# Shaping a minibinder for a Flavobacteriales HPt domain-containing protein

The target, an HPt domain-containing protein from Flavobacteriales (possibly a single domain of it): MVKTTYKHIDLNSLRENTFGNIPIEREIMHLFIDMVEDYIAILDKELPNKNWQELYDATHKIKPNVSMFGIYSLESIIVELENSFRNEENLERIEETAYVVLCAFKEIKEEVQLELNSMQNE

The starting minibinder, 89 residues long: MTEDQKEVIRLAKVVAILVEARGVKESAEYIRKLLDNIKDLPEGGKFREKMLKEMEGYEGTNEEFLEKIAEAVHEVTGIPLEEVREAIQ

Co-folded model of the target and the binder:
Amino acid sequence: MVKTTYKHIDLNSLRENTFGNIPIEREIMHLFIDMVEDYIAILDKELPNKNWQELYDATHKIKPNVSMFGIYSLESIIVELENSFRNEENLERIEETAYVVLCAFKEIKEEVQLELNSMQNE
Amino acid sequence: MTEDQKEVIRLAKVVAILVEARGVKESAEYIRKLLDNIKDLPEGGKFREKMLKEMEGYEGTNEEFLEKIAEAVHEVTGIPLEEVREAIQ
Repeated sequence: MVKTTYKHIDLNSLRENTFGNIPIEREIMHLFIDMVEDYIAILDKELPNKNWQELYDATHKIKPNVSMFGIYSLESIIVELENSFRNEENLERIEETAYVVLCAFKEIKEEVQLELNSMQNE
Repeated sequence: MTEDQKEVIRLAKVVAILVEARGVKESAEYIRKLLDNIKDLPEGGKFREKMLKEMEGYEGTNEEFLEKIAEAVHEVTGIPLEEVREAIQ
């Protein structure tokens, strides 16, 4: 069995969760890319505006996908960021934490797009 | 948790993601296909029946349906509702 190893995503988790149904797996990947694009846009726009509620809502919405795609590198930091937005805590560090998450999601989007492209050639 | 309960939780997470992203109507065919994978499990079959019933003619918000998912898992598994909410986030 040949597996593509990614920095962030672990496709074994997604395949288990979709019961090996490739059409559903592809749909979940497409939805996730759209969600990541929206999340990046919200972080870029709302961090300077300090709109903590909208930042919280967006972080909370994307959080289930972190576990769905087996993104272990973000598990604790996404929860930390979510709590910081919700409680308006750690404000000195909140931009640094958000930038780490932002950069990771840009890389994750690339990984998912690469996997989708690979599935088209199969 | 039992293996049956683990499968119910796993499926509930995927259903929640689809509903959050697309809504119940737009996700219905995918959700039905996913639910068929657990139809022969004792708790899985009960969860499937509850979800199909809740989806029929559903006109509520996506957020309301996410709560119905959690309630259905709680009802079929007995796992406390708070723990269910945390497990499917």

The site on the target is mostly helical, with F19 and N21 in a loop. It mixes nonpolar side chains, including F19, I24, I28, L31 and M68, with charged ones such as E16, E27 and K61. The binder meets it mainly through helices 1 and 2.

All structures and binding effects here come from modelling, and none is an experimental result. Each step makes one replacement in the parent sequence, meaning the best design so far, and is judged against it.

## 1. N37E

What does N37E, in binder helix 2, do to predicted affinity?

It raises it, and E37 enters the parent sequence. Both asparagine and glutamate rest against target F19. Elsewhere, binder R10 gains contact with F19, while binder V14 and L34 lose target N17 and T18, respectively. These shifts do not clearly explain the gain.

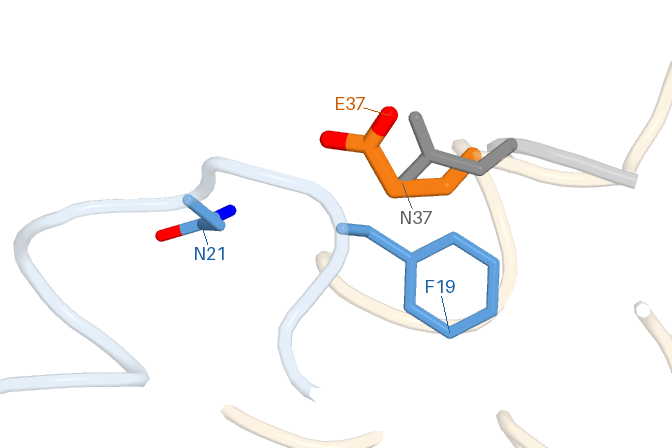
Binder N37E beside target F19 and N21, with the old side chain gray, the new one orange and target residues blue. Here and below, any dashes link polar atoms that lie close in one sampled model; the description keeps to bonds found in a majority of the models.

## 2. K33M

How does the design fare with K33M, also in helix 2?

Predicted affinity is higher, so M33 is kept. Lysine has no stable contact with the target, whereas methionine grazes target N21, P23 and I24. Binder E37 also gains a hydrogen bond to N21. A flexible, uncharged side chain may suit this partly nonpolar patch.

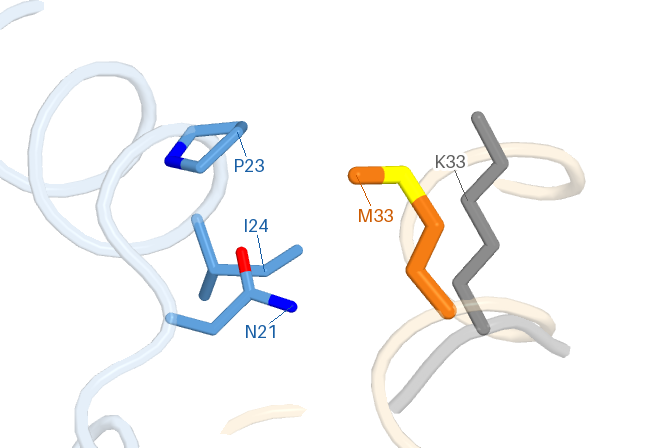
Binder K33M with target N21, P23 and I24.

## 3. R22P

What follows from R22P in binder helix 1?

Predicted affinity is far lower, and R22 stays. Proline keeps arginine's contact with target L31 but cannot form its salt bridge to target E27. Neighboring binder A21 loses L31 as well. Proline lacks a backbone amide hydrogen, so a disturbed helix may add to the cost of losing the charge pair.

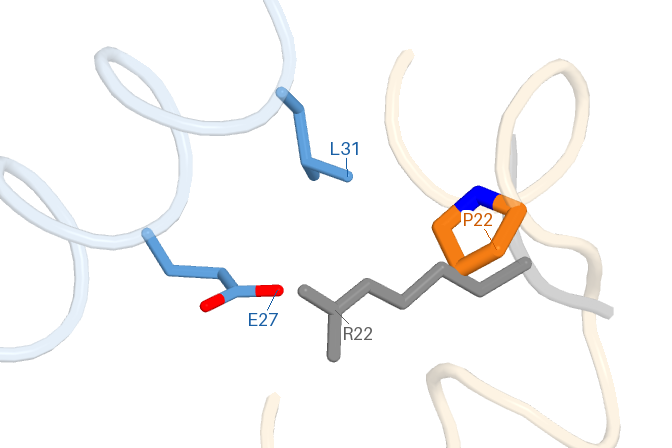
Binder R22P with target E27 and L31.

## 4. L34Q

Where does L34Q, a polar replacement in helix 2, leave the design?

Predicted affinity is about the same, and the parent sequence retains L34. Glutamine preserves the contact with target I24, reaches T18 and hydrogen-bonds to the backbone of target N17. Other contacts come and go: binder Q89 gains a hydrogen bond to target K63, for example, while binder K13 loses one to target S67. The gains and losses may cancel.

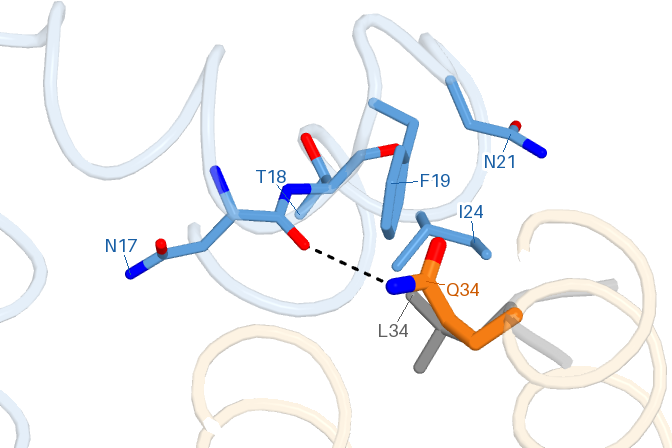
Binder L34Q with target N17, T18, F19, N21 and I24.

## 5. I17F

What is the effect of I17F in binder helix 1?

The variant has lower predicted affinity and is set aside. Isoleucine lies against target I28, P64 and M68; phenylalanine trades P64 for N65. Among other shifts, binder V14 and L18 both lose target I28, which suggests that the bulky ring disrupts its neighbors' packing.

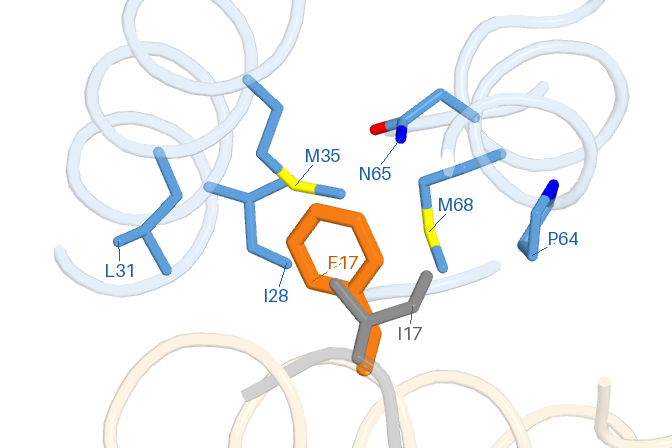
Binder I17F with target I28, L31, M35, P64, N65 and M68.

## 6. R22N

How does R22N, in helix 1, compare with the parent sequence?

Its predicted affinity is lower, so arginine remains. Asparagine makes a hydrogen bond to target E27 in place of the salt bridge and no longer touches target L31. Together with step 3, this points to a preference for a long, positively charged side chain here.

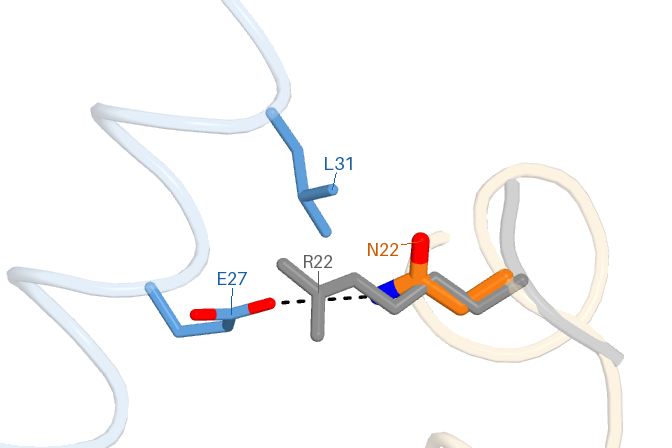
Binder R22N with target E27 and L31.

## 7. M33Y

What happens when M33Y puts an aromatic ring in helix 2?

Predicted affinity is much lower, and M33 stays. Tyrosine settles against target N21 but gives up methionine's light contacts with P23 and I24. A rigid ring may fit poorly where a slender chain can adapt, although these small contact changes hardly explain so large a drop.

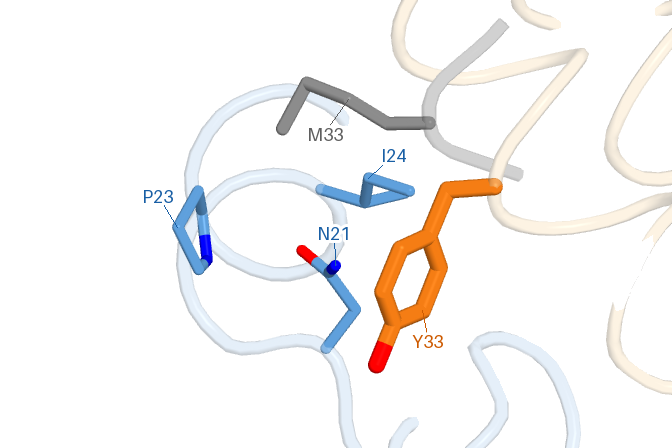
Binder M33Y with target N21, P23 and I24.

## 8. E20Y

What comes of E20Y in binder helix 1?

The result is far lower predicted affinity, and E20 is retained. Either side chain touches target K61, but tyrosine removes a negative charge beside that lysine. Several other contacts shift, and binder E37 loses its hydrogen bond to target N21. Weaker electrostatic attraction is a plausible cause, though E20 shows no salt bridge in the model.

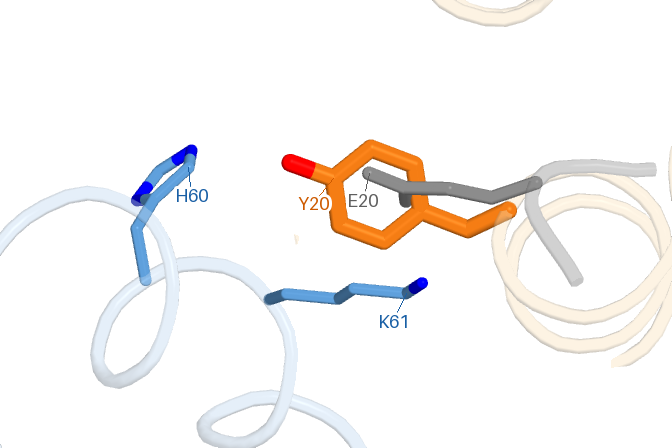
Binder E20Y with target H60 and K61.

## 9. E37L

How does predicted affinity respond to E37L in helix 2?

It is lower, leaving the parent sequence unchanged. Leucine still leans on target F19, and binder E7 gains contact with that ring, but the hydrogen bond to target N21 disappears. Nonpolar contact alone seems unable to match what glutamate provides.

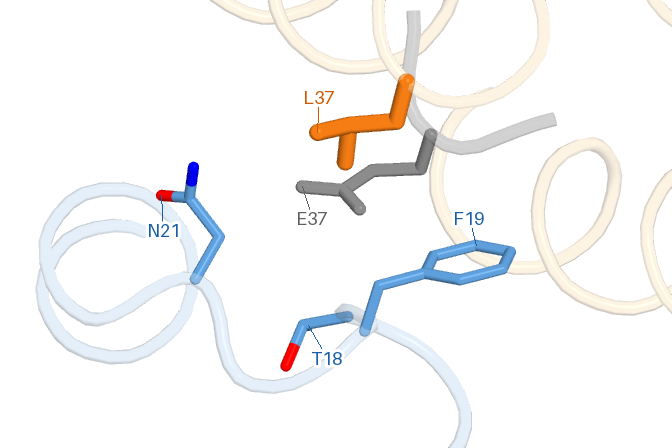
Binder E37L with target T18, F19 and N21.

## 10. Y30L

What does Y30L, in binder helix 2, mean for the design?

Predicted affinity falls, so Y30 stays. Both residues contact target I24 and E27, and binder L34 even gains contact with target F19. The contacts leave the loss unexplained, though tyrosine's broad ring and hydroxyl may better match a surface that is part nonpolar and part charged.

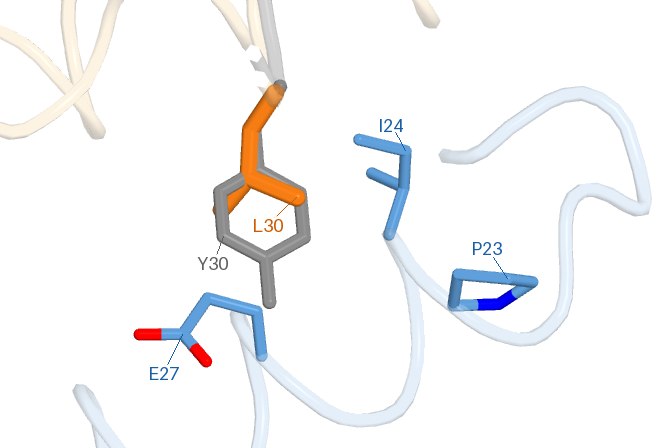
Binder Y30L with target P23, I24 and E27.

## 11. I38L

What results from I38L, an exchange of isomers in helix 2?

Predicted affinity is essentially unchanged, and the replacement is not carried forward. Leucine sits against target F19 as isoleucine does, so the position appears to tolerate either branching pattern.

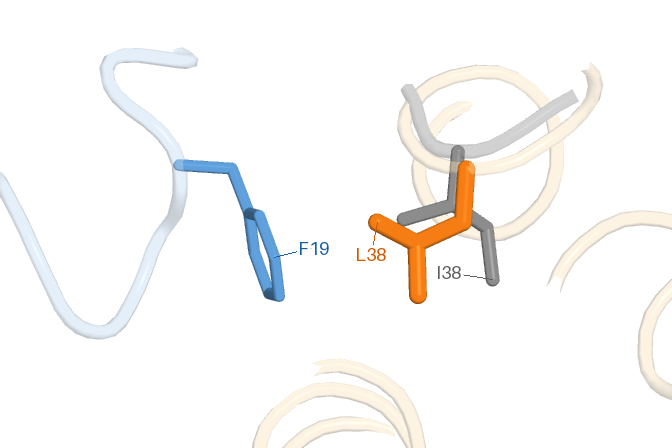
Binder I38L with target F19.

## 12. E37R

How does E37R, a charge reversal in helix 2, turn out?

It lowers predicted affinity, and E37 remains. Arginine touches target F19 and hydrogen-bonds to its backbone, but lacks glutamate's bond to target N21. Binder V14 also loses target I28. Glutamate outranks asparagine, leucine and arginine here, perhaps because it combines reach with an ability to accept hydrogen bonds.

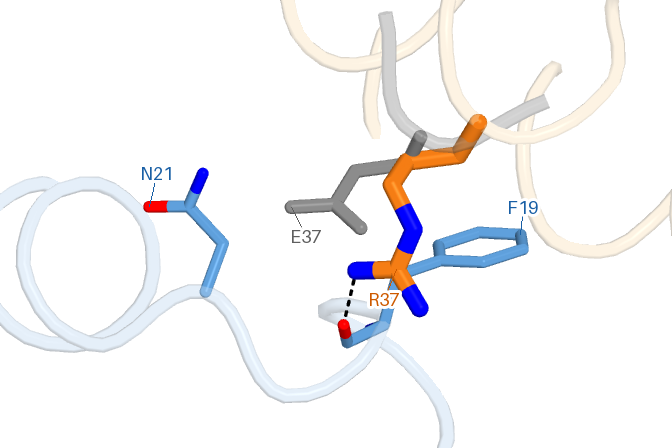
Binder E37R with target F19 and N21.

## 13. R10H

What is the outcome of R10H in binder helix 1?

Predicted affinity is lower, so the parent sequence keeps R10. Arginine spans target E16, N17 and F19 and forms a salt bridge with E16. Histidine still touches E16 and N17 but loses F19 and the salt bridge. Its shorter reach and mostly neutral state probably cost more than new contacts by binder E7 and V14 return.

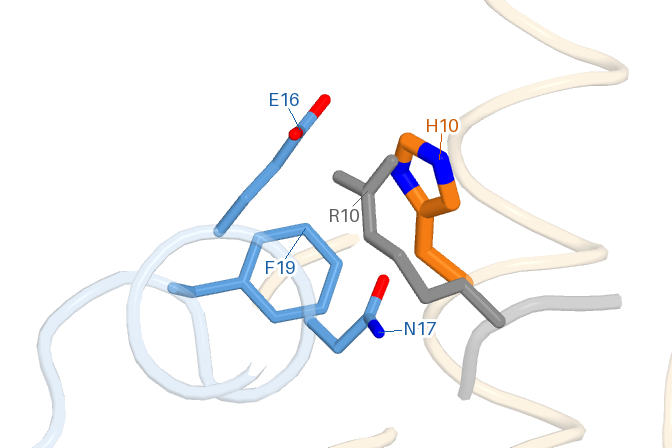
Binder R10H with target E16, N17 and F19.

## 14. Q89N

What does Q89N do at the binder's C-terminus?

Predicted affinity holds roughly level, and Q89 stays. Glutamine only brushes target H60 and P64, and asparagine just as lightly meets K63 and P64. This loop position seems to contribute little with either residue.

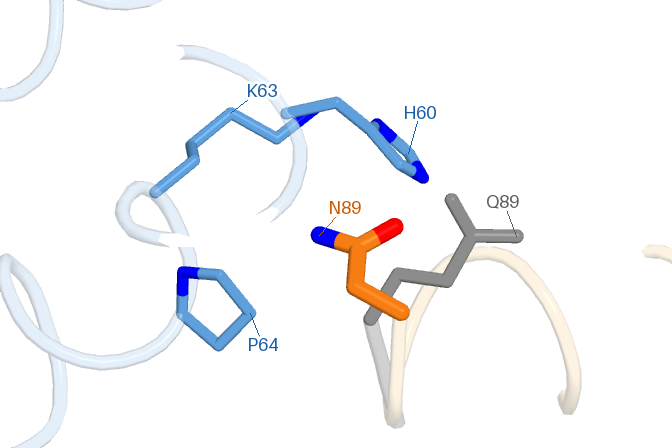
Binder Q89N with target H60, K63 and P64.

## 15. E7A

How does the design respond to E7A in helix 1?

Predicted affinity is higher, and A7 joins the parent sequence. Glutamate only skims target F19, whereas alanine sits against it. Binder V14 gains target N17 and T18, and binder L34 gains T18, although binder R10 loses F19 and K13 loses its bond to target S67. Removing a charged group beside the ring may let the surfaces fit more closely.

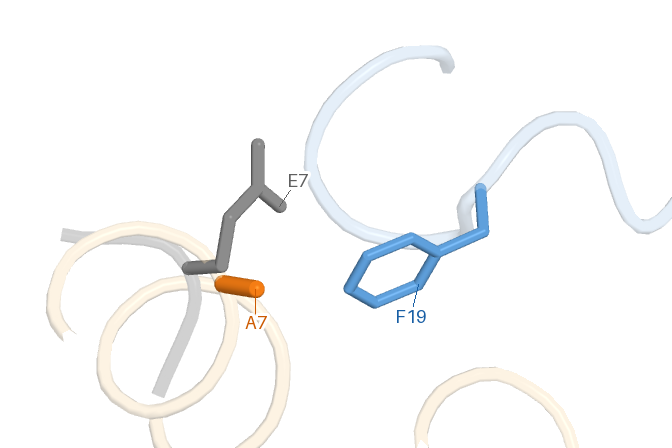
Binder E7A with target F19.

## 16. L11A

What happens with L11A, one turn along helix 1?

This step gives higher predicted affinity, and A11 is kept. Like leucine, alanine contacts target F19. Binder R10 regains that ring, while binder V14, L18 and L34 lose target M68, I28 and T18, respectively. The smaller side chain may give F19 more room, but the contacts alone do not establish this.

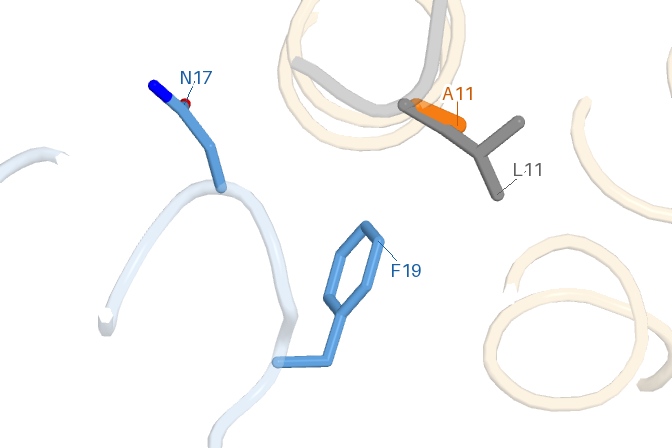
Binder L11A with target N17 and F19.

## The resulting design

The best design overall carries E7A+L11A+K33M+N37E. Its predicted affinity is far higher than that of the starting minibinder, and its interface is modelled with confidence.

Its sequence: MTEDQKAVIRAAKVVAILVEARGVKESAEYIRMLLDEIKDLPEGGKFREKMLKEMEGYEGTNEEFLEKIAEAVHEVTGIPLEEVREAIQ

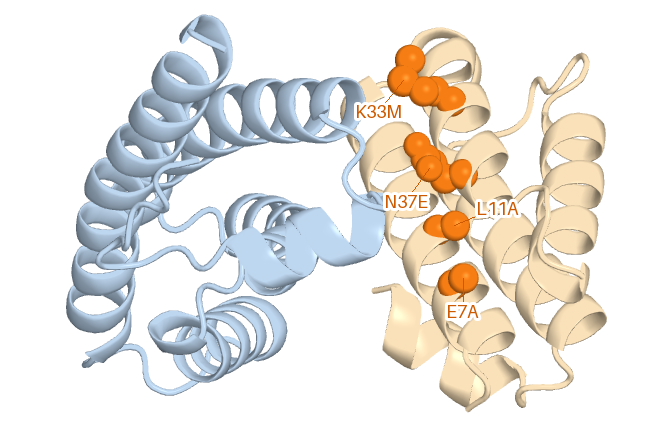
The whole final complex, with the target pale blue, the binder pale orange and side chains that differ from the start as orange spheres.

## What this target wants from a binder

Around target F19, the predictions favor small alanines at binder positions 7 and 11, isoleucine or leucine at 38, and glutamate at 37, which also hydrogen-bonds to target N21. Beside target I24, they favor a flexible methionine at 33 and a tyrosine at 30, which hydrogen-bonds to target E27 in the final model. Binder V14, I17 and A21 cover target I28, M68 and L31, respectively, though only position 17 is varied among these.

The predictions also favor arginine at binder position 22 for its salt bridge to target E27, glutamate at 20 beside target K61, and arginine at 10 against target N17 and F19. Binder position 34 tolerates glutamine, and 89 tolerates asparagine.

The replacements most worth avoiding are proline at binder position 22 and tyrosine at 20 or 33, which bring the largest predicted losses. Histidine at 10, phenylalanine at 17, asparagine at 22, leucine at 30, and leucine or arginine at 37 also lower predicted affinity.